Interviewer: We start with a 64-residue minibinder against a GAF domain-containing protein from Deinococcus.

The target is: MTHNPALARERRVALVRDLGILDTPPEQSFDLVAQGLARVYQVPVAMVTFLDQDRQFIKAVAGTDARHRPLTETFCQHTLSSDSVLVIPDLIEDDRGQHHPLVTGPPHVRFYAGAPILVDGVHVGTLCIFDLMPRTLSPQQVDGLAQLARMVAITVQARRYGPAILLEAPRSTAKQNPDR

The starting design is: MAEELIEELRELFEIAERDDDNKEFRKAYLSILFAIFFDLYRRFSGDEGDELIELYNEFLELLR

Modelled complex:
Amino acid sequence: MTHNPALARERRVALVRDLGILDTPPEQSFDLVAQGLARVYQVPVAMVTFLDQDRQFIKAVAGTDARHRPLTETFCQHTLSSDSVLVIPDLIEDDRGQHHPLVTGPPHVRFYAGAPILVDGVHVGTLCIFDLMPRTLSPQQVDGLAQLARMVAITVQARRYGPAILLEAPRSTAKQNPDR
Amino acid sequence: MAEELIEELRELFEIAERDDDNKEFRKAYLSILFAIFFDLYRRFSGDEGDELIELYNEFLELLR
């Protein structure tokens, strides 16, 4: 019933913070998504990200070591207006990207696609890929990105139901007991 | 509790069964699904764990 953009932003920020995902260490299930995405789409950079009030937290990434970025400096902010996969085939021809420092300067990003990560119908993040060359995605590739974003949403929601098993052992040696 | 997540996993599994024009994508897709299944399985037990085991067996059929 809420069509208010400010209220929608408040709901996103509250939910993403309640999920306990922000500023957490790398986790294999998210890393596998980013790595698999980069390999299958043959792109240099793929990210699993969550969108806080004023920043993007990068939970997993293939192709770079970035961990945070101000929200206004992301292409992912543009996914917040729709539940559909956003595909920008060539950023130099799109108002959302043509003046962006990563497009006009190194590394000269040309292609962006981002699928919303939805939890309880709320955009908490974006699964995204970048390329230095213009690209188009087939309908199957678009659907595949959306499907992978749904997989991420499952992983994020699972954190709400079973933190005790994953938090059972203190971090004593960077190893953890495979259990539970 | 976990029933909604298990049903979501099942739907994603059924999508993989229907549409396999890209074998490399399907292998990566299933690899990620197995990782998510394992993460869920470690969080849930009892009757919900039994349901996850059944879904796991369905996933194994896709690897044949």

How does it sit?

Designer: Every structure and binding outcome here is a computer prediction, not a measurement. The binder's first two helices lie against a helical face of the target. Binder L5, L9, L12, I32, L33, I36 and L40 cover a hydrophobic strip around target M151, I154 and A158. Alongside, binder E8 and E11 form salt bridges with target R150.

Interviewer: The first round is D39E, in binder helix 2, where the aspartate only grazes target T155 and A158. Does predicted binding drop?

Designer: No, it holds steady. The glutamate just brushes target S29. Both acids make so little contact that the extra length probably matters little. The starting design remains the current lead.

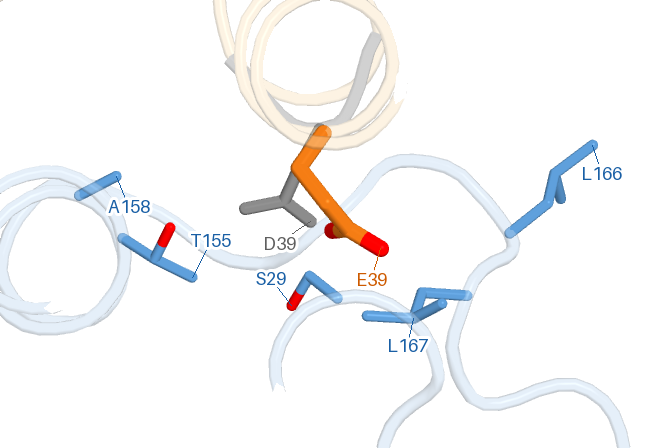
D39E near target S29, T155 and A158, with the old side chain gray, the new one orange and target residues blue. These views use one predicted model apiece and draw its polar contacts as dashes; only those that persist from model to model count as bonds in the text.

Interviewer: Binder R43, in helix 2, rests against target A158 and the like-charged R159, and hydrogen bonds to the target's G162 backbone. Is R43Y likely to gain or lose affinity?

Designer: Likely to lose it. The variant has no reliable predicted placement. Tyrosine removes a possible charge repulsion, but its rigid ring may fit poorly where a flexible chain lay.

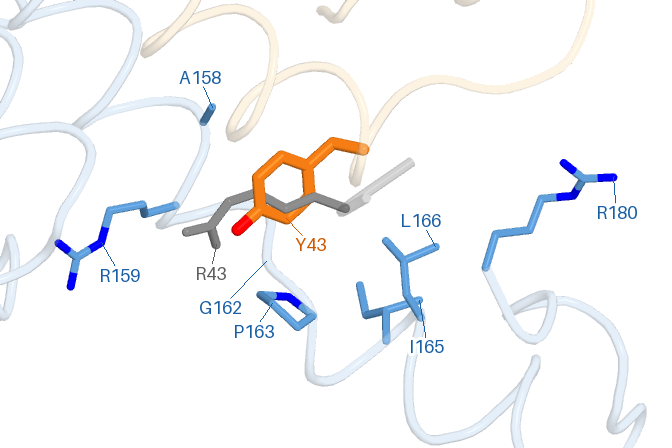
R43Y beside target A158, R159 and G162.

Interviewer: In helix 1, binder E8 pairs with target R150 and leans on target I154. Does E8I leave the target bound more firmly than the current lead does?

Designer: No, less firmly in the prediction, and the binding geometry becomes uncertain. Isoleucine cannot form the salt bridge, and added hydrophobicity apparently does not compensate.

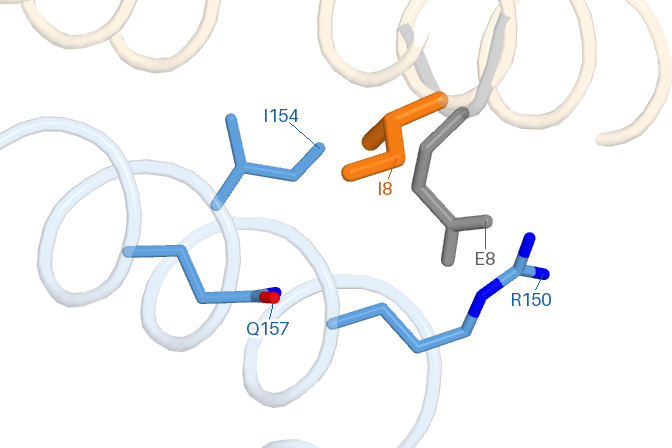
E8I laid onto the earlier design's pose, with target R150, I154 and Q157.

Interviewer: R43I replaces the binder arginine that contacts target A158, R159 and G162. Does binding drop?

Designer: No, it is predicted to hold steady. Isoleucine nestles against target A158 and I165. Elsewhere, binder D39 gains a hydrogen bond to target S29, while binder L40 loses contact with target A158. Aliphatic packing seems able to stand in for arginine, but the edit is not kept.

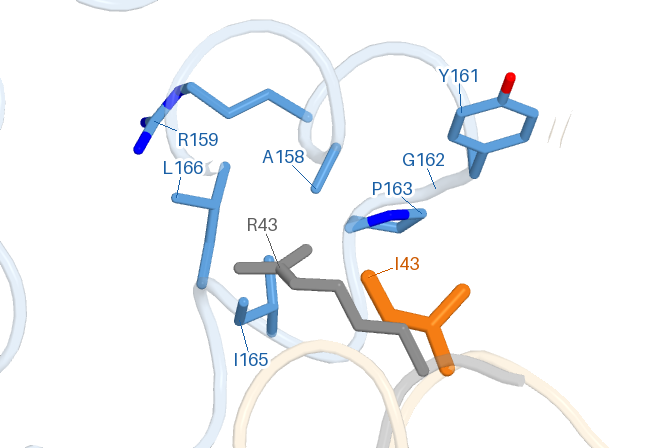
R43I among target A158, R159, G162 and I165.

Interviewer: Binder L9, in helix 1, sits against target I154. Would L9Y gain or lose affinity?

Designer: Likely neither; predicted affinity holds. Tyrosine only skims I154, and two contacts disappear: binder L12 with target Q147, and binder L40 with target A158. The contacts don't explain why this is tolerated. Leucine stays.

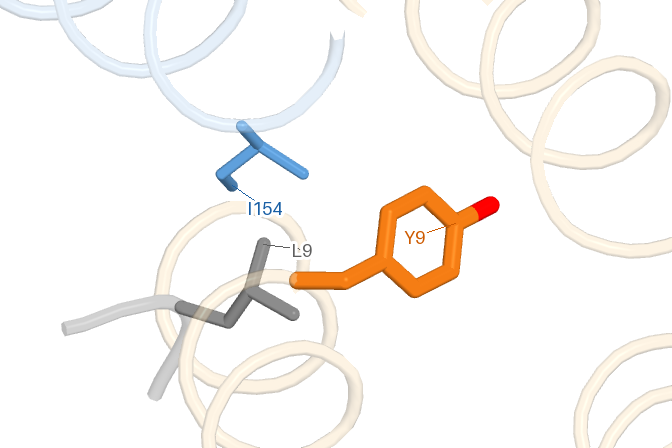
L9Y next to target I154.

Interviewer: Binder R42, in helix 2, hardly reaches target I165. Does R42K hold the target more firmly?

Designer: No, about as firmly, as modelled. Lysine's backbone hydrogen bonds to that of I165, and binder M1 gains a backbone hydrogen bond to target Y161. Neither bond uses the lysine side chain, and the charge is conserved, which may be why little changes. The current lead stands.

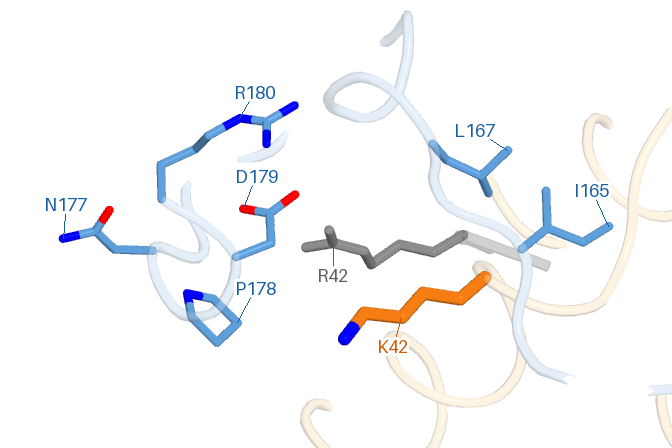
R42K with target I165, L167 and N177 through R180.

Interviewer: Binder L12, in helix 1, lies among target Q147, R150 and M151. Judge L12F: does binding drop?

Designer: Yes, predicted binding drops, and no dependable pose emerges. With three target residues around it, leucine probably fills a space too tight for a phenyl ring.

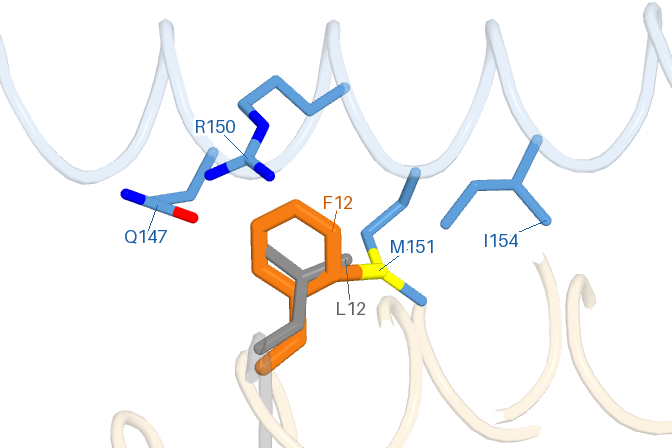
L12F amid target Q147, R150, M151 and I154.

Interviewer: R43Q puts glutamine where the binder's arginine meets target A158, R159 and G162. Is a gain or a loss of affinity expected?

Designer: A loss is expected, and the new contacts are uncertain. Since isoleucine is tolerated, losing the charge is unlikely to be the whole cause. Glutamine may offer too little hydrocarbon surface to target A158.

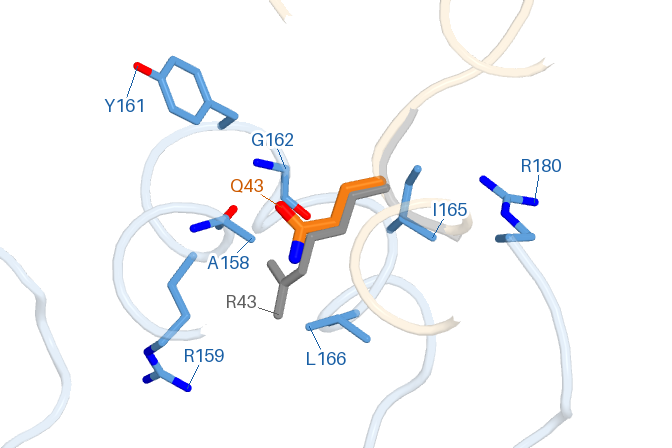
R43Q laid onto the earlier design's pose, near target A158, R159 and G162.

Interviewer: Binder G49, in helix 3, has no lasting contact with the target. Does G49R leave the target bound more firmly?

Designer: Yes, far more firmly by prediction, and this becomes the current lead. The arginine only grazes target E168, too little contact to explain so large a gain. Replacing flexible glycine may steady the helix, and the positive charge may be drawn toward E168, but both are inferences.

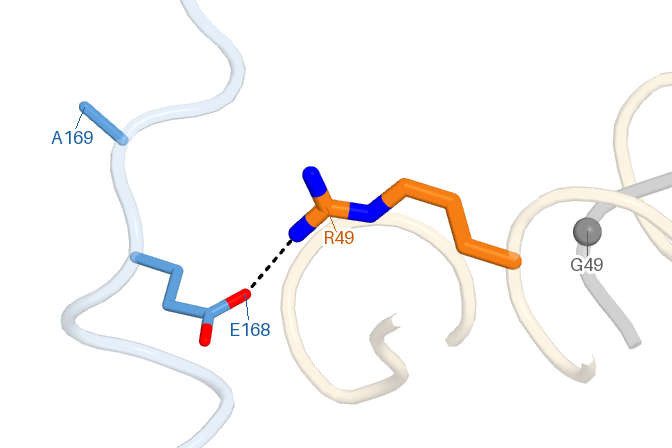
G49R near target E168 and A169.

Interviewer: In this lead, binder A2 in helix 1 touches target Y161 and makes a backbone hydrogen bond to it. Does binding drop with A2V?

Designer: Yes, computed binding drops. Valine still touches Y161, but the hydrogen bond is gone. A larger side chain may sit awkwardly at the start of this helix.

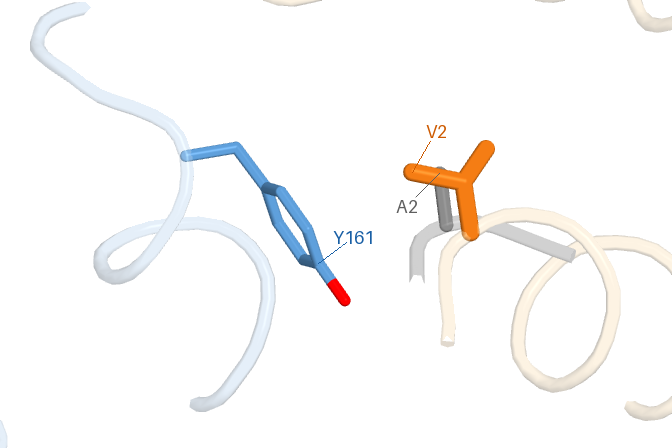
A2V beside target Y161.

Interviewer: The binder's Y41, in helix 2, makes no consistent target contact. Is Y41Q likely to gain or lose affinity?

Designer: It is predicted to lose affinity. Glutamine makes no consistent contact either, so the interface offers no explanation. The ring might help support the binder's own fold.

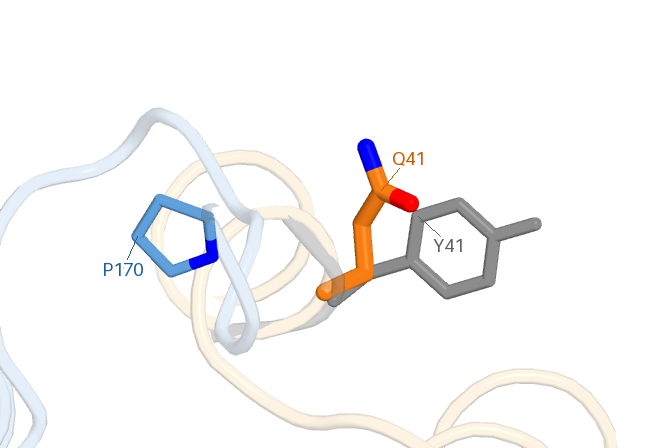
Binder edit Y41Q with target P170.

Interviewer: Binder L40, also in helix 2, presses against target I154 and A158. Does L40D give a firmer hold than the current lead?

Designer: No, the modelled hold is far weaker, with no trustworthy placement. Aspartate would put a charge against a nonpolar patch, where it probably has to shed water without finding a partner.

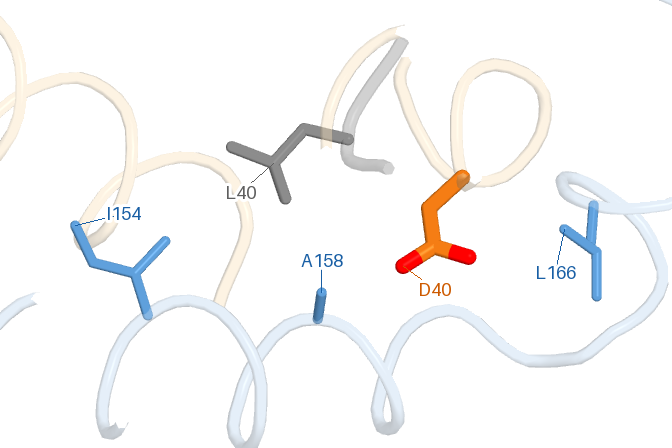
L40D laid onto the earlier design's pose, with target I154, A158 and L166.

Interviewer: A2F replaces the binder alanine that touches and hydrogen bonds to target Y161. Does binding drop?

Designer: Yes, it drops in the prediction. The backbone hydrogen bond survives, but the packing against Y161 goes. Binder L12 also loses target Q147, and binder F25 loses target Y41. Taken with valine, this suggests that position 2 suits a small residue.

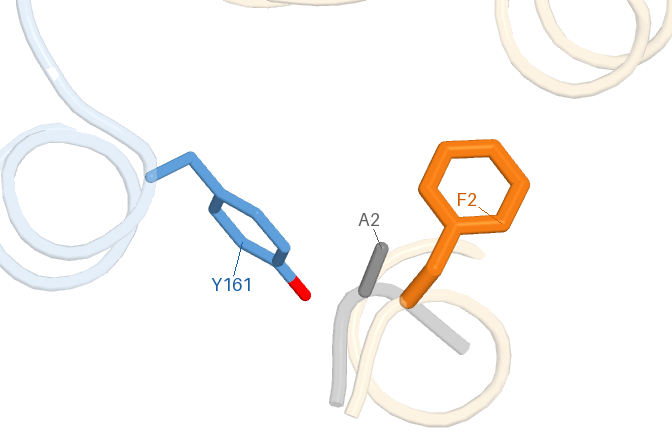
A2F beside target Y161.

Interviewer: In the current lead, binder R43 lies against target A158 and close to the positive charge of target R159. Should R43F gain or lose affinity?

Designer: It is expected to lose a great deal, and its pose is unresolved. Hydrophobicity alone seems insufficient here: isoleucine is tolerated, yet both aromatic replacements fare poorly, which points to shape.

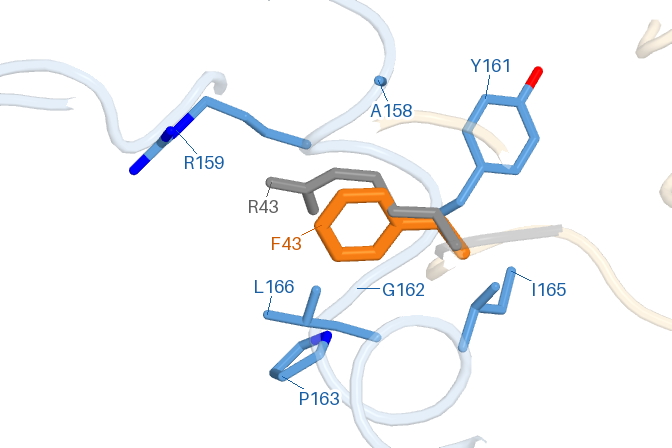
R43F laid onto the earlier design's pose, near target A158, R159 and G162.

Interviewer: Binder A28, in helix 2, lightly brushes target R39 and V40. Does A28L leave the target bound more firmly?

Designer: Yes, more firmly as modelled, so it joins G49R in the current lead. Leucine settles against target G36 and V40, probably filling room that the glycine leaves on that helix. Elsewhere, binder L5 gains contact with target I154, and binder R43 with target P163 and A164. Binder L12 loses target Q147, and binder L40 loses target I154.

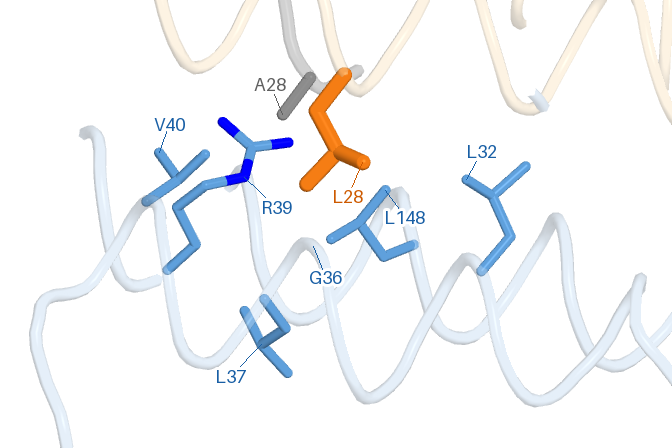
A28L facing target G36, R39 and V40.

Interviewer: Next along helix 2, binder Y29 rests on target Q147 and M151. Judge Y29K: does binding drop?

Designer: No, predicted binding climbs, and the edit is kept. Lysine hydrogen bonds to Q147 while still lying against M151, and binder L12 regains its contact with target Q147. Lysine probably suits this mixed site because its hydrocarbon stem can cover methionine while its amino group reaches the glutamine.

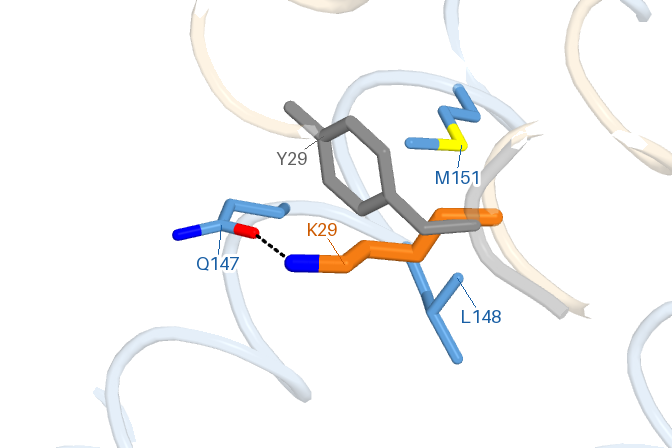
Y29K with target Q147, L148 and M151.

Interviewer: Which design comes out best overall?

Designer: The one carrying G49R, A28L and Y29K. It is predicted to bind far better than the start, and its interface is modelled with confidence.

Its sequence is: MAEELIEELRELFEIAERDDDNKEFRKLKLSILFAIFFDLYRRFSGDERDELIELYNEFLELLR

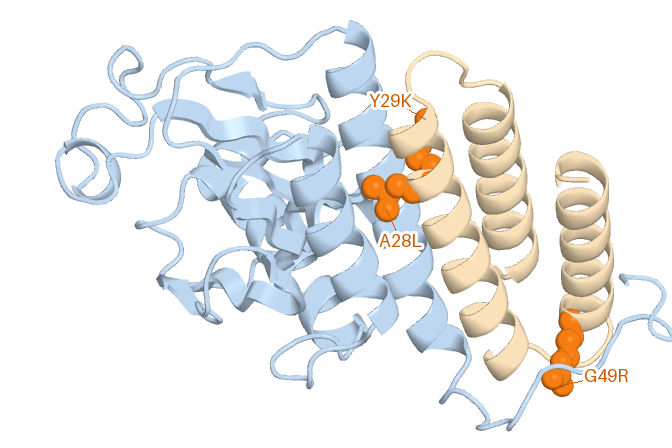
The whole final complex, with the target pale blue, the binder pale orange and the side chains changed by A28L, Y29K and G49R as orange spheres.

Interviewer: What does this target want from a binder?

Designer: The predictions favor a mostly aliphatic face. Binder L5, L9, L12, I32, L33, I36 and L40 cover target M151, I154 and A158, while binder F25 and L28 extend the packing to the helix bearing target G36 and V40.

Around that face, they favor matched polar groups: glutamates at binder positions 8 and 11 for target R150, glutamate at 24 for target R39, and lysine at 29 for target Q147. Of these, only 8 and 29 are tested by edits. They also favor a small alanine at binder position 2 beside target Y161, arginine or isoleucine at 43, and arginine over glycine at 49, although the reason for that large gain is unclear. Binder Y41 is worth keeping too, and in the final model it lies against target L167 and P170.

On the binder, the predictions argue most strongly against aspartate at 40 and phenylalanine at 43. They also disfavor tyrosine or glutamine at 43, phenylalanine at 12, extra bulk at 2, glutamine at 41, and trading the salt bridge at 8 for a hydrophobic side chain.